The target is a KfrA N-terminal DNA-binding domain-containing protein from Succinatimonas.

Target sequence: MTQDSTQNTINELLKIAAELTAKGITPGVATLKTHLNKPVSLPLIIEAVKLWKTLDKDSIKQAVNSVLNNADKPTSQVMNEENSTSASNELSELKNEISSLRSEIELLRHEIGNLTAALKNL

Starting antibody Fv, with VH and VL each numbered sequentially: VH: EVQLLESGGRLVQPGGSLTLSCAASGFNFIRTEMSWLRQAPGKGLEWVSGILFFGFLIYYAASVKGRFTISRDNSKNTLYLQMNSLTADDTAVYYCAKNGWDEDHRGAFTYWGQGTLVTVSS VL: DIQMTQSPSTLSASVGDRVNITCRASQSISNYLAWYQQKPGKAPKFLMYKVSNRATGVPSRFSGSGSGTEFTLTISSLQPDDFATYYCQHDKSRPWTFGQGTKVEIK

In silico complex, binder last:
């Protein structure tokens, strides 16, 4: 849980980097810091800059297009809340399914092994 | 020593749902673009979905968009694929793979897991 | 989307033969091309990147050439370990797509 707020802050910084790039400004520690409305620790800003610099050209183009599309839309963008919540809510059900599936996996692995051996004999 | 291990593949009826997992180790998971690919029996390779960082950018092939959801848990170094509304066309071995951006290999798939079989059949 | 087309679909060859596999892209991909080798029942193995660069551990008998829309993987002297299916993949932009594969088999 504590890592989720850090990761959300880094994602927010990456969105600011996309906004700066759309304006023709190179994202860096200084340019991100000057475009923040609230204090963010320097290590998080540095990490966001490092991640941004690893993006390929296609990813940068998609991130910039997303920012430009949001500027044209009157409606709020859908967040990934349901994906995060869905993963959390399924934990207990997944434990039960995992136990059942492990038995099925062992059976299927044996069957695949037998079929593979039979194919090599033909 | 990069290691990728898929799990969760099983027999599912049409219209069903399934979650695949991929346990990853031996590289900087957070900085690495992770992908799911698939191969139908006797057929070629198809890229399915990719995810960067903490979900900052997410990509889907047109054939799965709206039905599949990629996610990652960076604290557990685990990649997920939630598959809904499954059809016979989704029957395949599913591979977890890492892209080679961190190794200057661009978007090539430099390491692959052993695969997990998903069968969609009534 | 960029479509990748390989030829031939199947290739019969003997040990020691020179083998050429062609990959064509529906639009220019510059040098954004990778190759993979796959044996039955196993995951694909990373073989080549940036057209002509071999992945670690790939023998020097493998070479790649081409640019733009047409690319060739060459095996200069086919060895028993080389009988497999080969796939090209572009990495210019998402979605990344693969050729349909070329099976290299004995005779």
């Amino acid at each position: 849980m504590t890592q989720d707020s850090t990761q959300n802050t880094i994602n927010e910084l990456l969105k600011i980097a996309a906004e700066l790039t759309a304006k023709g400004i190179t994202p860096g520690v200084a340019t991100l810091k000057t475009h923040l409305n609230k204090p963010v620790s320097l290590p998080l800003i540095i990490e966001a800059v490092k991640l941004w610099k690893t993006l390929d050209k296609d990813s940068i183009k998609q991130a910039v297009n997303s920012v430009l599309n949001n500027a044209d839309k009157p409606t709020s963008q859908v967040m990934n809340e349901e994906n995060s919540t869905s993963a959390s809510n399924e934990l207990s059900e997944l434990k039960n399914e995992i136990s059942s599936l492990r038995s099925e996996i062992e059976l299927l692995r044996h069957e695949i092994g037998n079929l593979t051996a039979a194919l090599k004999n033909l | 020593e990069v290691q990728l291990l898929e799990s969760g593949g099983r027999l599912v009826q049409p219209g069903g749902s399934l979650t695949l997992s991929c346990a990853a180790s031996g590289f900087n998971f957070i900085r690495t673009e992770m992908s799911w690919l698939r191969q139908a029996p006797g057929k070629g390779l198809e890229w399915v979905s990719g995810i960067l960082f903490f979900g900052f950018l997410i990509y889907y092939a047109a054939s799965v968009k709206g039905r599949f959801t990629i996610s990652r848990d960076n604290s557990k170094n685990t990649l997920y694929l939630q598959m809904n509304s499954l059809t016979a066309d989704d029957t395949a071995v599913y591979y977890c793979a890492k892209n080679g951006w961190d190794e200057d290999h661009r978007g090539a798939f430099t390491y692959w897991g052993q695969g997990t079989l998903v069968t969609v059949s009534s | 989307d960029i479509q990748m087309t390989q030829s031939p679909s199947t290739l019969s060859a003997s040990v020691g033969d020179r083998v050429n596999i062609t990959c064509r892209a529906s639009q220019s991909i510059s040098n954004y091309l990778a190759w993979y080798q796959q044996k039955p029942g196993k995951a694909p193995k990373f073989l080549m990147y940036k057209v002509s660069n071999r992945a670690t551990g790939v023998p020097s008998r493998f070479s790649g050439s081409g640019s733009g829309t047409e690319f060739t993987l060459t095996i200069s002297s086919l060895q028993p370990d080389d009988f497999a299916t080969y796939y090209c993949q572009h990495d210019k932009s998402r979605p990344w797509t693969f050729g349909q594969g070329t099976k290299v088999e004995i005779k």

All structures, and all verdicts on whether a replacement strengthens or weakens binding, come from computation rather than measurement.

The first design combines VH G55Y with VL S93T, and predicted affinity decreases sharply. VH G55 makes no lasting contact with the target, while VL S93 rests against target D58. The variant cannot be placed reliably on the target. Tyrosine may crowd a position suited to glycine, but either replacement could be responsible.

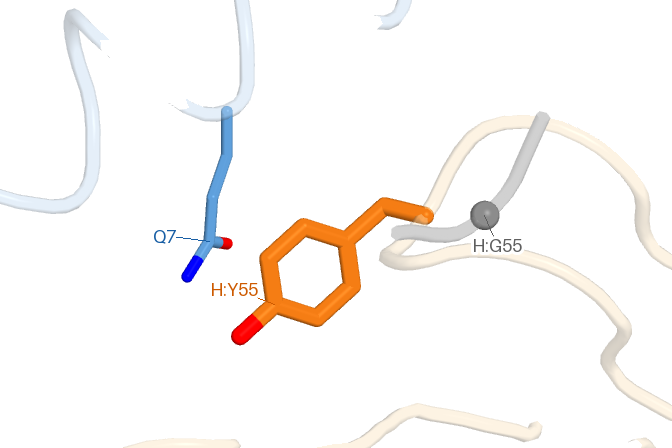
VH G55Y near target Q7, overlaid on the earlier pose, with the old side chain gray, the new one orange and target residues blue. These views use one predicted model apiece and draw its polar contacts as dashes; the description keeps to bonds found in a majority of the models.

With VH F53M/G55F, predicted affinity also decreases greatly, and no dependable binding mode emerges. In CDR-H2, VH F53 lies against a hydrophobic patch formed by target L14, L51 and L55. Flexible methionine may fill this patch less well, although the loss of VH G55 is again a possible cause.

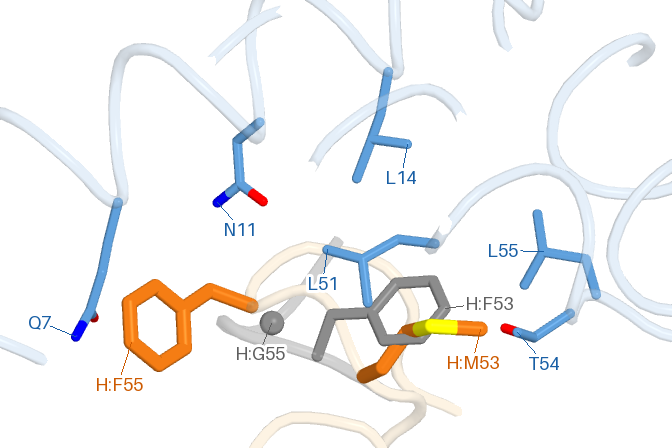
VH F53M/G55F on the earlier pose, near target Q7, N11, L14, L51 and L55.

VH R31S/L52I brings a large decrease in predicted affinity. VH R31 contacts target L51 but sits near the like charge of target K50, and VH L52 only grazes target L55 and S59. Serine would remove both the repulsion and the packing, while isoleucine branches closer to the backbone. With the complex uncertain, these effects cannot be separated.

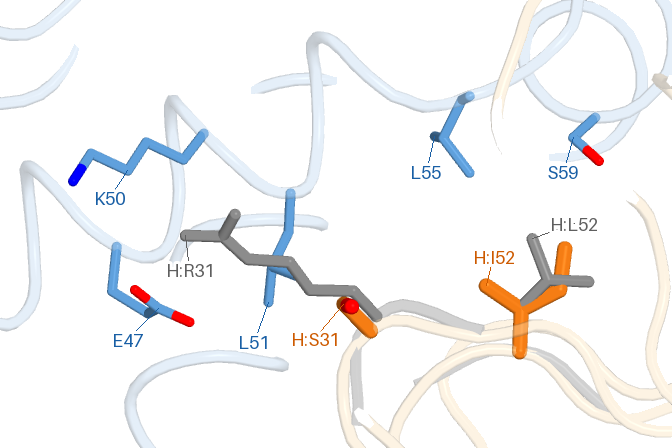
VH R31S/L52I on the earlier pose, near target K50, L51, L55 and S59.

For VH R106L alone, predicted affinity decreases steeply and the model finds no convincing pose. This CDR-H3 arginine has no persistent contact with the starting design's target site, so the contacts do not explain the result.

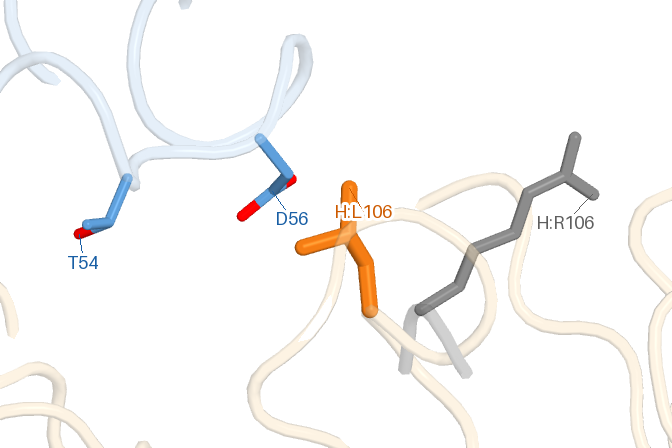
VH R106L on the earlier pose, near target T54 and D56.

The replacement VH F56Y causes a large decrease in predicted affinity. VH F56 nestles among target L14, K15, W52 and A63, whereas the tyrosine variant has no reliable placement. The added hydroxyl is probably hard to accommodate in these largely nonpolar surroundings.

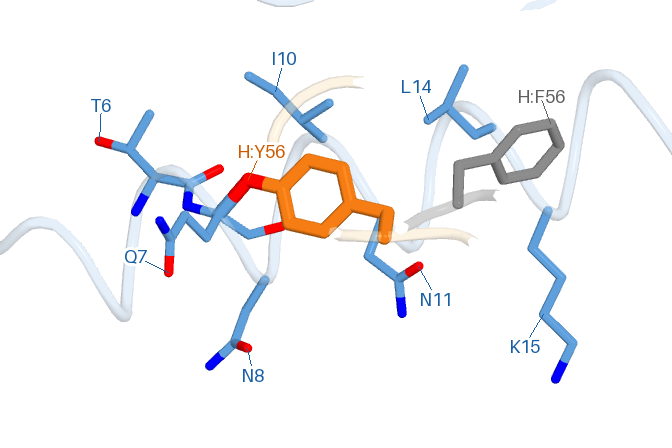
VH F56Y with target residues including I10, N11, L14 and K15.

Under VH L52V/F54L, predicted affinity decreases substantially, again without a credible complex. VH F54 lies along target Q7, I10 and N11, with a backbone hydrogen bond to N11. Leucine may cover this helix less well than a ring does, but shortening VH L52 could also contribute.

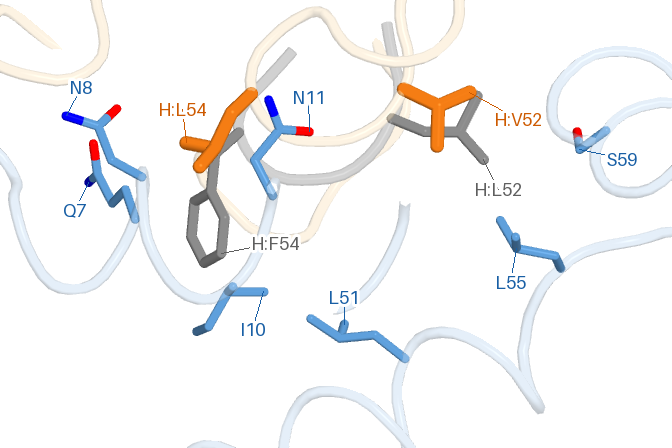
VH L52V/F54L near target Q7, I10, N11, L55 and S59.

Next come VH F53P and VL Y32D, with which predicted affinity increases. Proline retains only target L51 from the old leucine patch, and VL position 32 makes no stable contact before or after. The antibody repositions: VH F54 reaches target L51, VH F56 reaches target L55, and VH Y59 hydrogen-bonds to the backbone of target S59. In exchange, VH R31 leaves target L51, VH F54 stops packing against target N11, and VL R94 loses its salt bridge to target D58. Proline may shape the loop so that neighboring rings take over the patch, though neither replacement is tested alone. Both are carried forward in the best design so far.

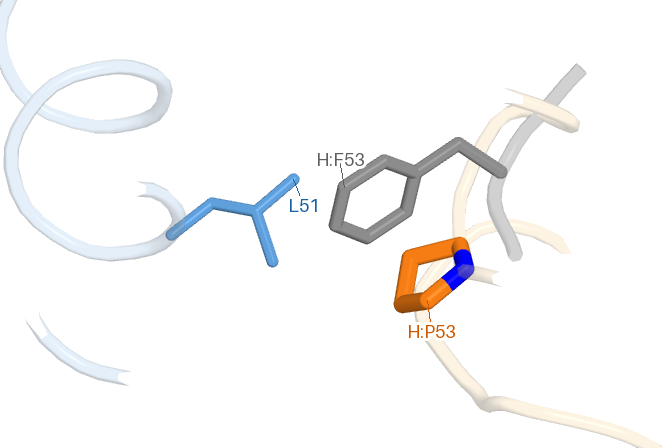
VH F53P beside target L51, with the old binder overlaid on the new pose.

On this background, VH L52A/G55L decreases predicted affinity severely, leaving the binding mode unresolved. The original residues make only glancing contacts, VH L52 with target L55 and S59, and VH G55 with target N11. Their importance may lie in supporting the conformation of CDR-H2.

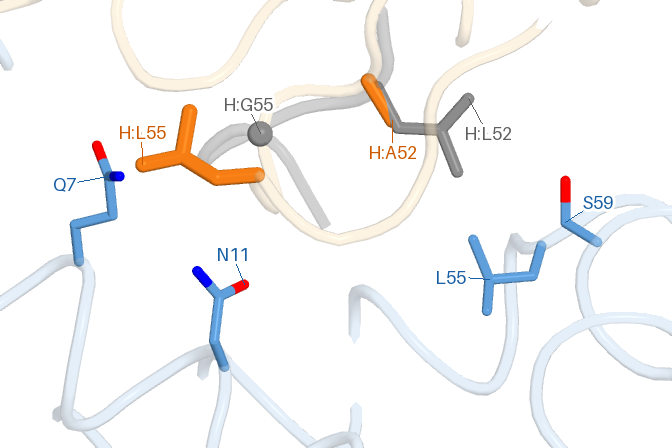
VH L52A/G55L on the earlier pose, near target Q7, N11, L55 and S59.

Predicted affinity increases with VL K92D. The lysine in CDR-L3 has no regular partner, whereas aspartate forms a salt bridge with target K57 as the pose adjusts. The charge reversal plausibly turns an unfavorable neighbor into a complementary one. This becomes the best design so far.

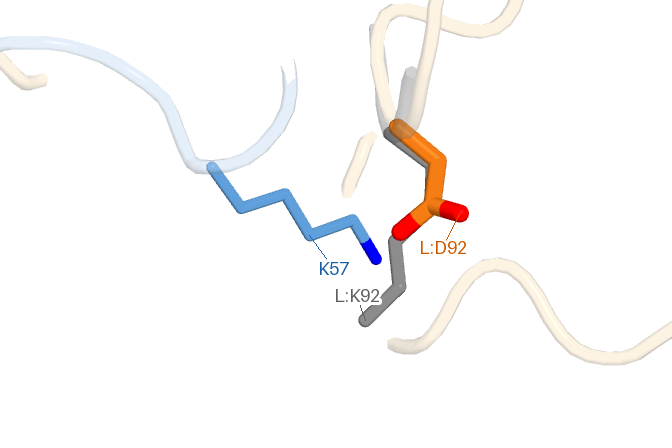
VL K92D beside target K57.

Pairing VH L52G with VL D92F gives a large decrease in predicted affinity. Glycine loses the leucine's light contacts, and phenylalanine gives up the bridge to target K57, merely brushing target D58. In the shifted pose, VH F56 gains a backbone hydrogen bond to target N11 and VH L57 meets target A63, but VH Y59 loses its bond to the backbone of target S59. The lost salt bridge and a looser CDR-H2 may both matter, and VL D92 is retained.

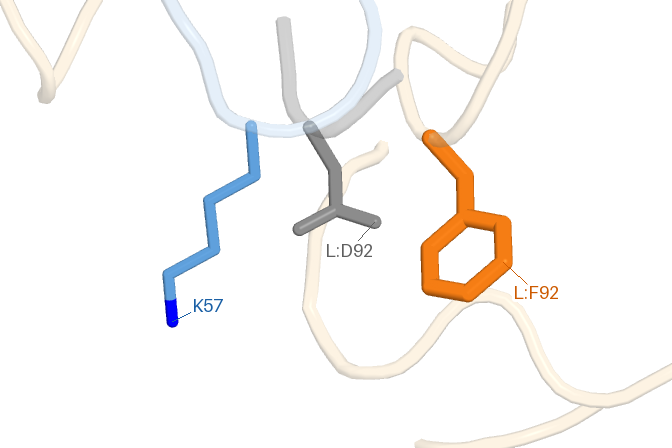
VL D92F beside target K57.

When VH L57Y is introduced, predicted affinity decreases. Leucine sits against target S59 and Q62, while tyrosine contacts Q62 and A63. The larger ring gains no hydrogen bond and apparently fits this helix surface less well, so leucine stays.

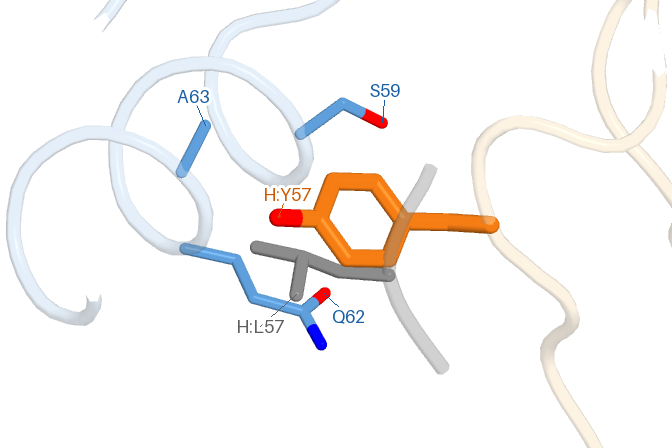
VH L57Y with target S59, Q62 and A63.

VH R106Y with VL R94L decreases predicted affinity drastically, and no trustworthy pose remains. In the best design so far, VL R94 forms salt bridges with target D56 and, once again, D58, plus hydrogen bonds to S59 and, through backbone, D58. Leucine cannot supply the charge this acidic patch seems to need. However, VH R106 now leans on target T54 and hydrogen-bonds to its backbone, so its replacement may contribute.

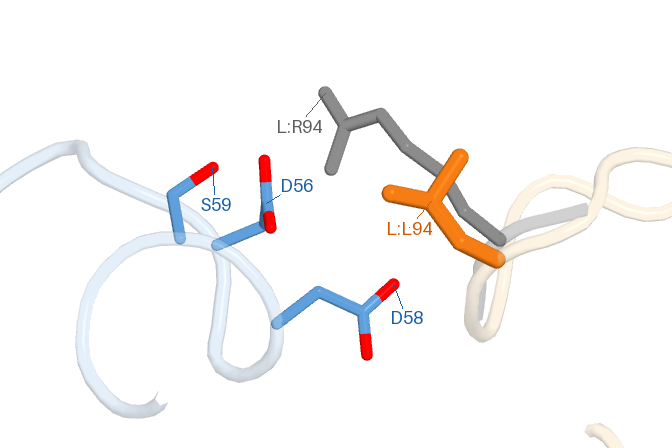
VL R94L on the earlier pose, near target D56, D58 and S59.

With VH F54Y/R106L, predicted affinity increases. Tyrosine preserves the ring's contacts with target Q7, I10 and L51 and the backbone bond to N11, and adds packing and a hydrogen bond with target E47. Unlike at VH position 56, a hydroxyl here finds a polar partner. VH L106 loses the bond to target T54 and scarcely reaches it. The contacts suggest that tyrosine drives the gain, but it is not isolated, and the earlier result for VH R106L suggests that its effect depends on context. Both replacements enter the best design so far.

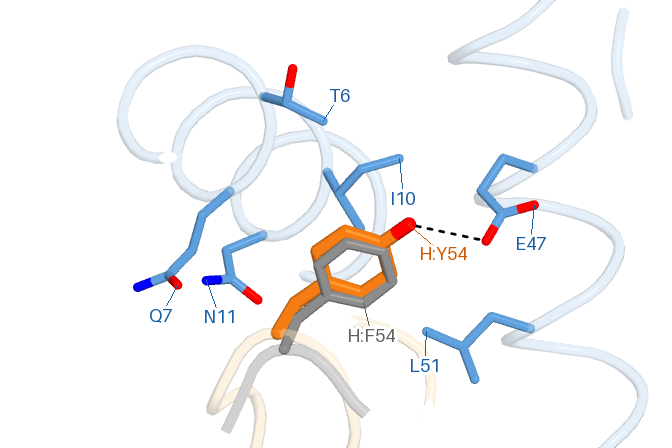
VH F54Y with target Q7, I10, N11, E47 and L51.

For VH R31Y/L52T, predicted affinity decreases considerably. VH R31 by now forms a salt bridge with target E47, which tyrosine reduces to a neutral hydrogen bond while still lying against it. Threonine only skims target S59. The pose moves, bringing VH I30, F56 and L57 against target Q7, K15 and A63, respectively, but drawing VH P53 off target L51. Either the lost charge or altered loop support could account for the decrease.

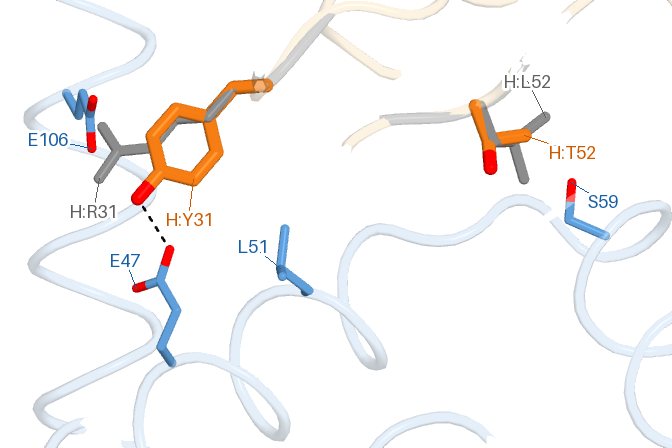
VH R31Y/L52T near target E47, L51 and S59, with the old binder overlaid on the new pose.

The best design overall carries VH F53P/F54Y/R106L and VL Y32D/K92D. Its predicted affinity is far higher than at the start, and its interface is modelled with confidence.

Final sequences: VH: EVQLLESGGRLVQPGGSLTLSCAASGFNFIRTEMSWLRQAPGKGLEWVSGILPYGFLIYYAASVKGRFTISRDNSKNTLYLQMNSLTADDTAVYYCAKNGWDEDHLGAFTYWGQGTLVTVSS VL: DIQMTQSPSTLSASVGDRVNITCRASQSISNDLAWYQQKPGKAPKFLMYKVSNRATGVPSRFSGSGSGTEFTLTISSLQPDDFATYYCQHDDSRPWTFGQGTKVEIK

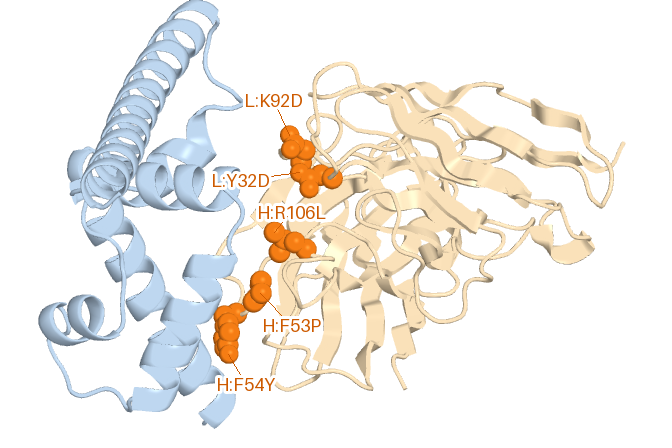
The final complex, with the target pale blue, the binder pale orange and the replaced side chains as orange spheres.

The predictions favor a binder that covers this target's hydrophobic helical surface with CDR-H2 and matches the charges around it. VH P53 contacts target L51, VH Y54 spans target Q7, I10 and L51 while bonding to E47, and VH F56 supplies a nonpolar ring for target L14, W52, L55 and A63. VH L57 and Y59 cover target S59 and Q62, and framework VH N74 hydrogen-bonds to target Q7. Positive side chains suit VH 31 and VL 94, opposite target E47 and D56. Aspartate is favored at VL 92, near target K57, although that bridge is not evident in the final model.

The predictions disfavor tyrosine at VH 56 or 57. They also argue for keeping VH L52, VH G55 and VL R94, with the caution that every design altering one of these carries a second replacement as well.